# Minibinder design against a *Caenorhabditis japonica* guanylate cyclase domain-containing protein

Target sequence (possibly a single domain): MLSEEFIDCTLLFTDIVTFTNICALCTPYDVVTLLNDLYLRFDRLVGLHDAYKVETIGDAYMIVGGVPNHCENHAERVLNISIGMLMESKLVLSPITHKPIKIRLGVHSGPVVAGVVGIRMPR

Starting minibinder, 63 residues: QFDSPDLDWLAQLLETGNVRLVLEADGEEDGAGIVPVTIRIYDPDDPDRLIAREERRIRVRRR

Modelled complex:
Amino acid sequence: MLSEEFIDCTLLFTDIVTFTNICALCTPYDVVTLLNDLYLRFDRLVGLHDAYKVETIGDAYMIVGGVPNHCENHAERVLNISIGMLMESKLVLSPITHKPIKIRLGVHSGPVVAGVVGIRMPR
Amino acid sequence: QFDSPDLDWLAQLLETGNVRLVLEADGEEDGAGIVPVTIRIYDPDDPDRLIAREERRIRVRRR
């Protein structure tokens, strides 16, 4: 079994602004409903752009472009997904405010080692 | 899918500029499918060091 290092990948990390408040003020059912809606939309975008979804905890949704198959346009793919995610968030309403939720996307390009996640993860 | 000159330069910046980007869409869509996107550019080794802040109007085509 060989592990591989991918020198040029682009990592995307998502964050729901004020997620702690949503968890504190809403039922668990409302929180799960929110996350299911948001992440199903994100899953579709990831599939359309052939990026790799990294398993995450909590409200974090993370993907990598350029794995498992190297590609030259990994940054462009992730940026297209990023814009799509920003647009999809406008269609998902906060259970507290009934206004679109706000998300923050961190994007960084760099090396990744297959089978190891998070050594070079941006904050 | 969409294609934007702003995305091309951002992709090149990511690949060659050794930066971390933070993207937000704080404004409302203007009804024509254009979204104001705030782009904050940071040093990847110093999460508090903002290098630049840009605002772009991104046209989004839905499929």

The site on the target combined a strand with a helical surface. The binder's second strand paired with the backbone of target Leu105 and Val107, and its helix lay against target Ala75, Glu76 and Leu79. Other binder side chains covered the target's hydrophobic Ile83, Leu86 and Met87.

All structures and changes in binding described here were computed, and none was checked by experiment. Each round was compared with the baseline, the best design up to that point.

## 1. V22I

V22I, in the binder's second strand, was predicted to be neutral and was not kept. Valine and isoleucine, both β-branched and suited to strands, each rested against target Arg104.

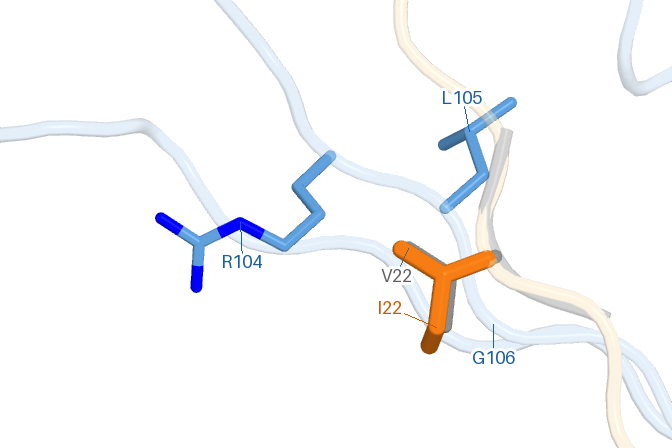
V22I beside target Arg104, Leu105 and Gly106, with the old side chain gray, the new one orange and target residues blue. Here and below, any dashes link polar atoms that lie close in one sampled model; the text follows the consensus of the predictions, so the two can differ.

## 2. L23W

L23W ranked lower than the baseline. Binder Leu23 made a backbone hydrogen bond with target Leu105, which tryptophan kept while adding contacts with target Ser82, Ile83 and Leu86. Binder Ala25 lost its contact with that leucine, however, so the bulky ring may have disturbed nearby packing.

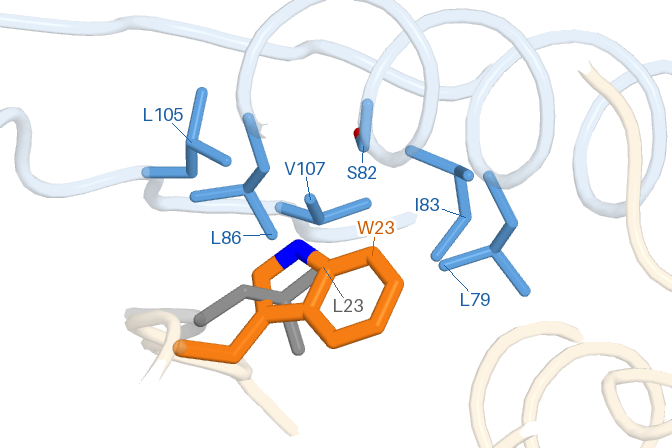
L23W among target Ser82, Ile83, Leu86 and Leu105.

## 3. A11F

The calculation disfavored A11F, in the binder's helix. Alanine sat against target Ala75 and Glu76, whereas phenylalanine touched target Glu76 and Leu79. A small side chain probably fits better where the helices meet.

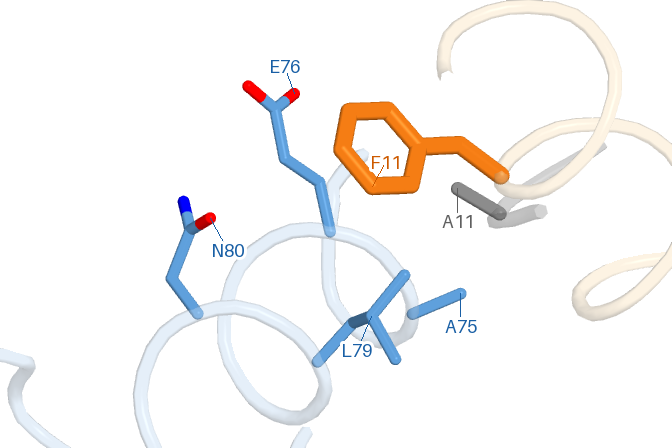
A11F facing target Ala75, Glu76, Leu79 and Asn80.

## 4. D26V

The loop substitution D26V came out behind in the prediction. Aspartate had grazed target Lys90, and valine made no lasting target contact. The hydrogen bond from that lysine to the backbone of binder Ala25 also disappeared, perhaps because a β-branched residue reshaped the loop.

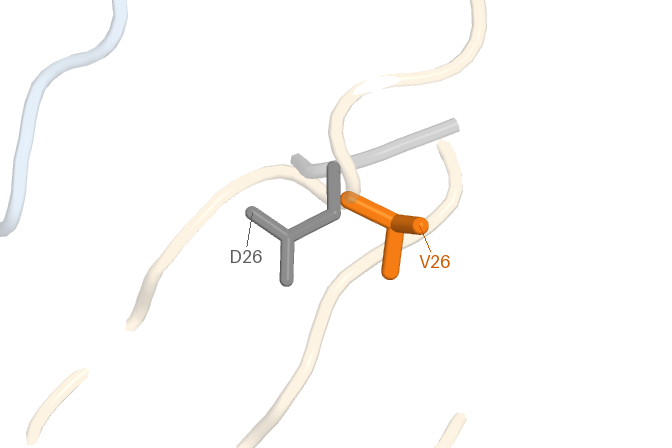
D26V, with no target residue near enough to be drawn.

## 5. L10M

L10M left the ranking essentially unchanged and was dropped. In the binder's helix, methionine lay against target Leu79, which leucine had only brushed, but the closer contact brought no predicted benefit.

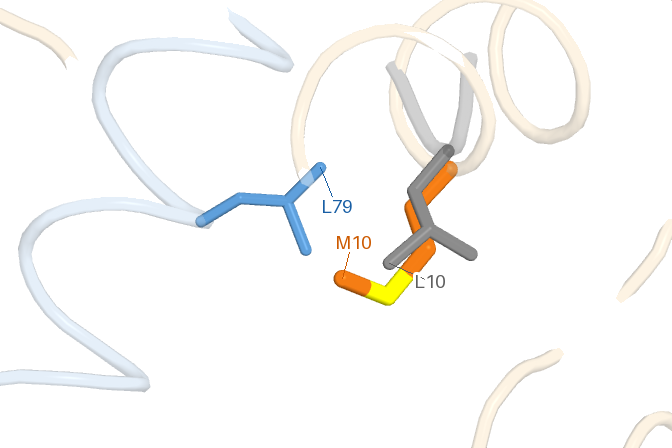
L10M next to target Leu79.

## 6. F2Y/L23V

Together, F2Y/L23V were predicted to be deleterious. In the binder's first strand, Phe2 had touched target Asn80 and Ile83; tyrosine instead reached target Leu45, Gly84 and Met87 and hydrogen-bonded to Glu88. Binder Val23 preserved the strand pairing, but backbone hydrogen bonds to target Lys90 were lost. This round alone could not separate the two substitutions.

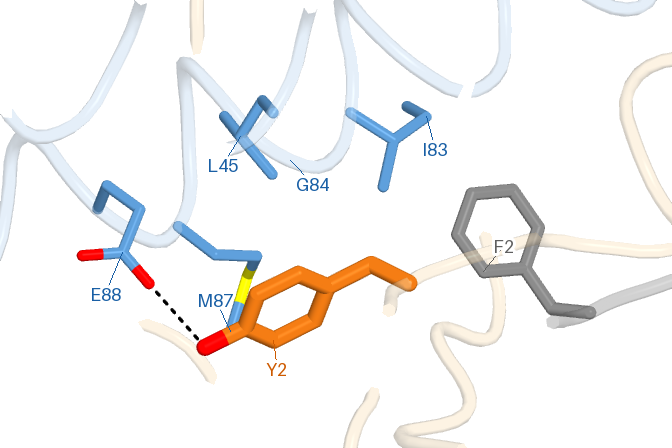
F2Y near target Leu45, Met87 and Glu88, with the old binder overlaid on the new pose.

## 7. E15D/E24V

By the model, E15D/E24V was less likely to bind. Binder Glu15, in the helix, had rested on target His74 and Ala75, which the shorter aspartate scarcely reached. Binder Val24 still touched target Arg104 but lacked glutamate's complementary charge. Either change could have been responsible.

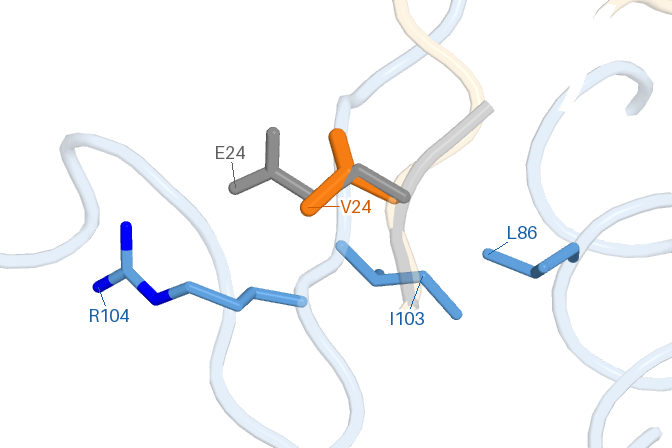
E24V beside target Leu86, Ile103 and Arg104.

## 8. F2V/L14Y

F2V/L14Y ranked far lower, and the binder could not be placed reliably. Its Leu14 had nestled among target Ala75, Leu79, Val107 and His108, where tyrosine may be too large. Valine also offered less surface than binder Phe2 for covering target Ile83.

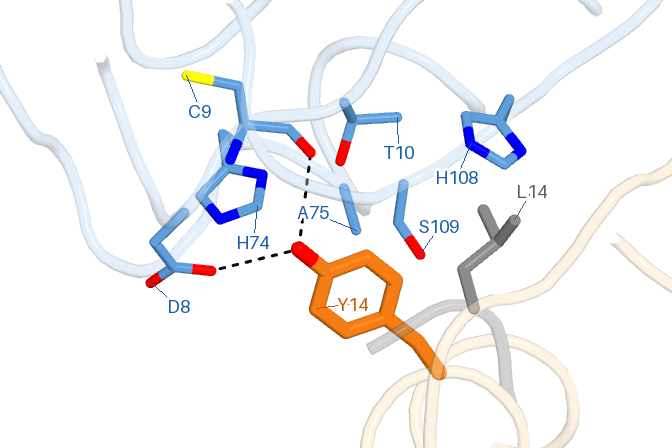
L14Y near target His74, Ala75, His108 and Ser109.

## 9. V22I/D26A

V22I/D26A came out ahead in the prediction and became the baseline. Binder Ile22 stayed on target Arg104, and binder Ala26 had no persistent target contact. Target Lys90 traded its hydrogen bonds to the binder backbone for a salt bridge with binder Asp30, while binder Val35 gained contact with target Ile83.

Since V22I alone had been neutral, D26A or the combination probably helped. Removing the aspartate was not enough in round 4, so alanine may permit a loop shape that valine does not.

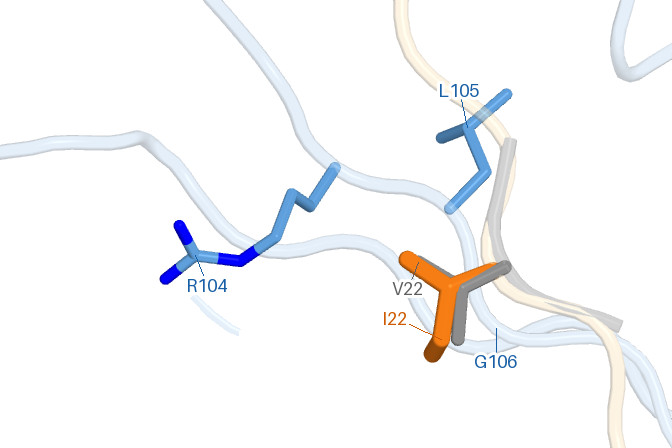
V22I alongside target Arg104, Leu105 and Gly106.

## 10. L23N

L23N was strongly disfavored by the calculation, which found no dependable binding mode. Although binder Leu23 paired with target Leu105 through its backbone, its side chain had largely hydrophobic surroundings. Burying a polar amide there would probably be costly.

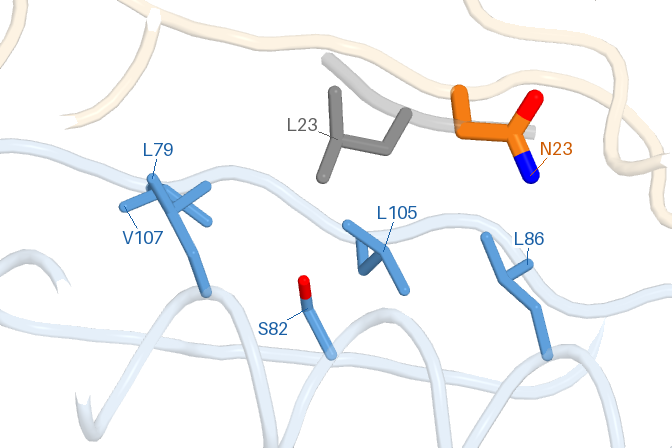
L23N among target Leu79, Ser82, Leu86, Leu105 and Val107.

## 11. L7E

With L7E, the design fell far behind in the prediction and its placement became uncertain. Binder Leu7, in the loop before the helix, had leaned on target Ile83. A carboxylate is a poor partner for that nonpolar surface, which likely explains the drop.

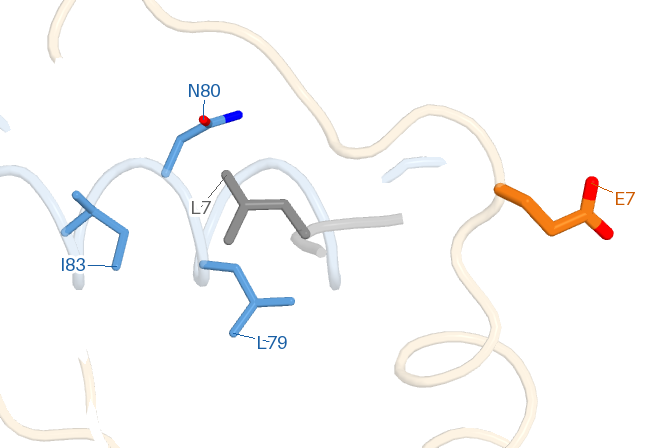
L7E overlaid on the earlier pose, near target Leu79, Asn80 and Ile83.

## 12. L14R/A25E

L14R/A25E was much less likely to bind, by the model, and gave no trustworthy complex. Arginine replaced the binder leucine seated against target Leu79 and Val107, while glutamate replaced an alanine that skimmed target Leu86 and Lys90. Both brought charge near hydrophobic surface, so either may have contributed.

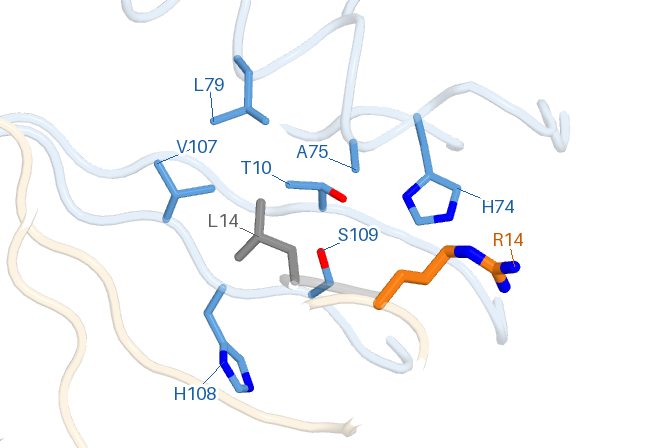
L14R overlaid on the earlier pose, near target Ala75, Leu79, Val107 and His108.

## 13. F2Y

F2Y ranked higher and was carried forward. In the baseline, binder Phe2 touched target Asn80, Ile83, Gly84 and Met87. Tyrosine lay against target Leu45, Gly84, Met87 and Glu88, with a hydrogen bond to Glu88 and another from its backbone to target His49.

Tyrosine offers a hydroxyl as well as an aromatic ring, which plausibly suits this partly polar patch. The result points to L23V as the liability in round 6, although the baseline had changed since then.

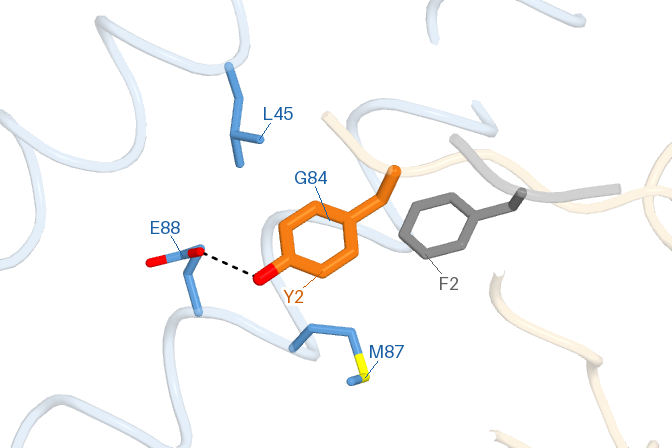
F2Y near target Leu45, Gly84, Met87 and Glu88, with the old binder overlaid on the new pose.

## 14. I51L

I51L, in the binder's fourth strand, was predicted to be strongly deleterious. Neither residue consistently touched the target, yet binder Tyr2 lost its contact with target Leu45 and its hydrogen bonds to target His49 and Glu88. Local contacts do not explain this; an effect through the binder's own fold is possible.

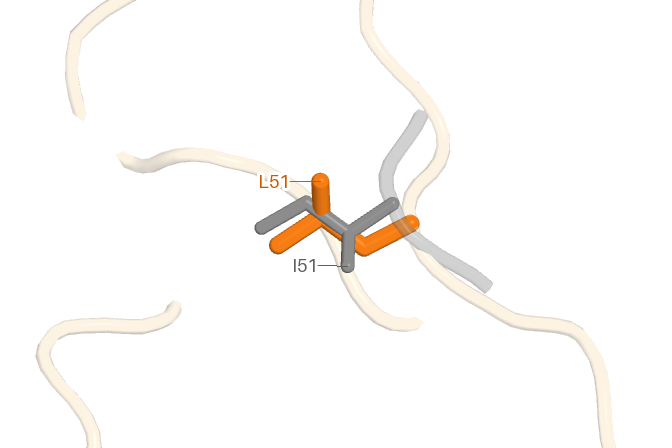
I51L, with no target residue within drawing distance.

## 15. Y2Q/I58L

The calculation disfavored Y2Q/I58L. Binder Leu58, in the fourth strand, touched target Ile83 as isoleucine had. Glutamine kept none of the tyrosine's interactions, and binder Gln1, Ser4 and Leu7 also lost contacts. That suggests the missing ring mattered, though Y2Q was not tested alone.

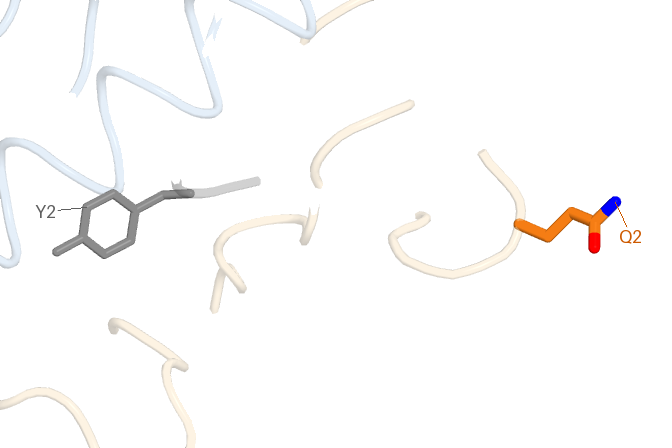
Y2Q with the old binder overlaid on the new pose and no target residue near enough to draw.

## 16. D3S

D3S, in the binder's first strand, ranked about level with the baseline and was not adopted. Aspartate and serine each made only glancing contact with target Asn80.

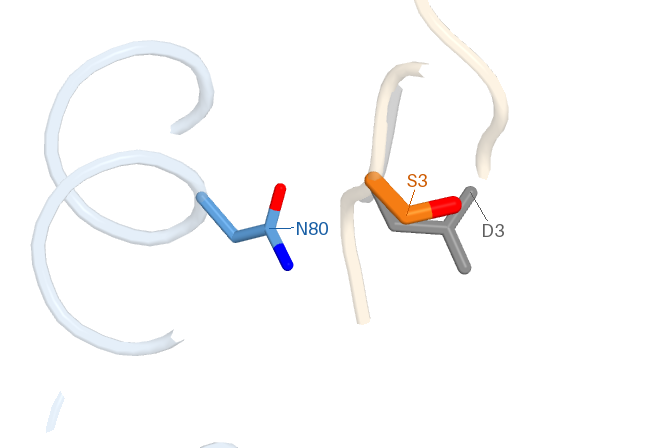
D3S next to target Asn80.

## 17. E29Q

E29Q came out behind in the prediction. The binder's loop glutamate had rested on target Met87, whereas glutamine only grazed target Lys90. Binder Asp30 formed a salt bridge with that lysine, but binder Tyr2 lost its hydrogen bonds to target His49 and Glu88, which may have outweighed the gain.

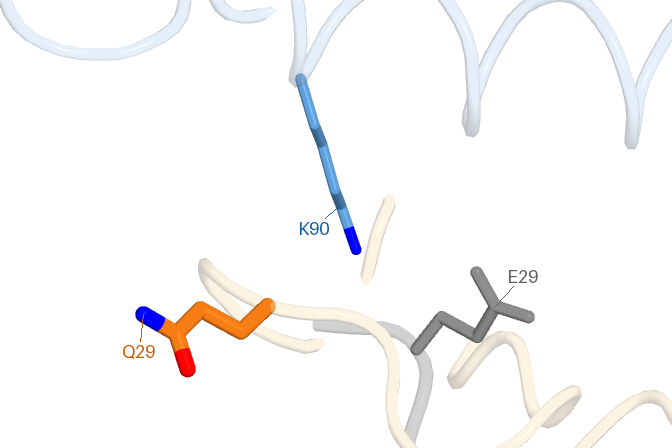
E29Q near target Lys90, with the old binder overlaid on the new pose.

## 18. D3S/T38I

D3S/T38I was favored by the calculation and became the baseline. Binder residue 3 still only brushed target Asn80, and residue 38, in the third strand, had no stable target contact before or after. A salt bridge between binder Glu24 and target Arg104 was even lost, so the contacts do not explain the gain.

D3S alone had been neutral, implicating T38I or the pair. Isoleucine may have stabilized the binder's sheet.

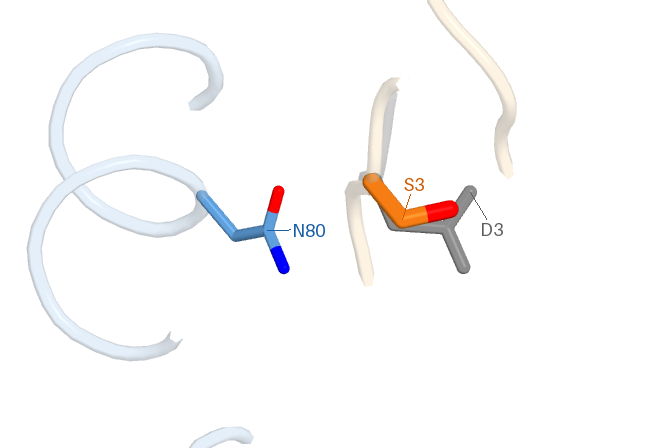
D3S beside target Asn80.

## 19. G17V/L21Q

G17V/L21Q ranked far lower, with no reliable docking arrangement. Binder Gly17 had hydrogen-bonded through its backbone to target Arg123, and binder Leu21 had paired with target Val107. Valine may have strained the loop, or glutamine may have disrupted hydrophobic packing around the strand.

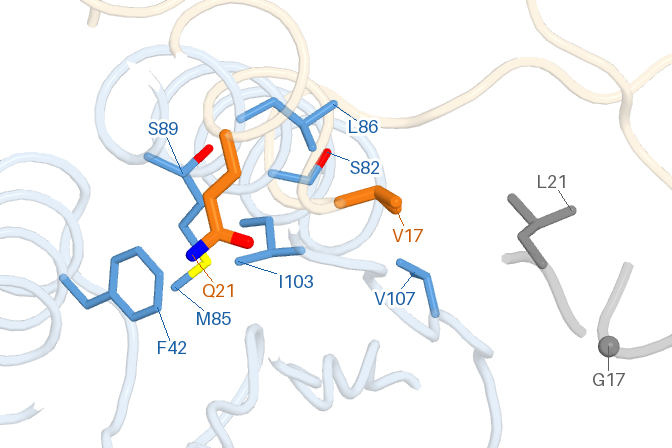
G17V/L21Q overlaid on the earlier pose, with target residues including Ser82, Leu86, Ile103 and Val107.

## The best design and what the target favors

The best design came from round 18. It carried F2Y/D3S/V22I/D26A/T38I, ranked far higher than the start and had a confidently predicted interface.

Final sequence: QYSSPDLDWLAQLLETGNVRLILEAAGEEDGAGIVPVIIRIYDPDDPDRLIAREERRIRVRRR

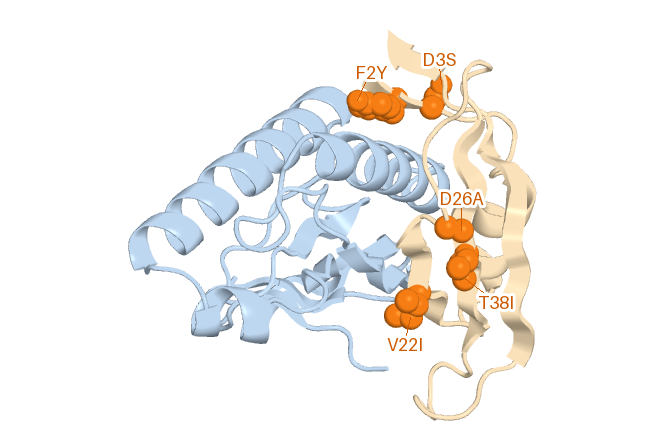
The final complex, with the target pale blue, the binder pale orange and side chains that differ from the start as orange spheres.

The predictions favored a binder that paired Leu21 and Leu23 with the backbone of target Val107 and Leu105 while covering the adjacent helix with nonpolar side chains. Binder Leu7, Leu10 and Leu14 met target Leu79, and binder Val35, Val37, Ile58 and Val60 covered target Ile83, Leu86 and Met87.

On the binder, the model preferred tyrosine at position 2, within hydrogen-bonding reach of target Glu88. It also preferred a small residue at 11, leucine over a bulky or polar residue at 23, and glutamate over glutamine at 29. Away from the target, Ala26 and Ile38 were favored within paired substitutions, and Ile51 did not tolerate even leucine.

The predictions argued against putting charged or polar groups on the hydrophobic face, and both pairs that replaced binder Leu14 fared very poorly. Additional contacts alone did not reliably improve predicted binding.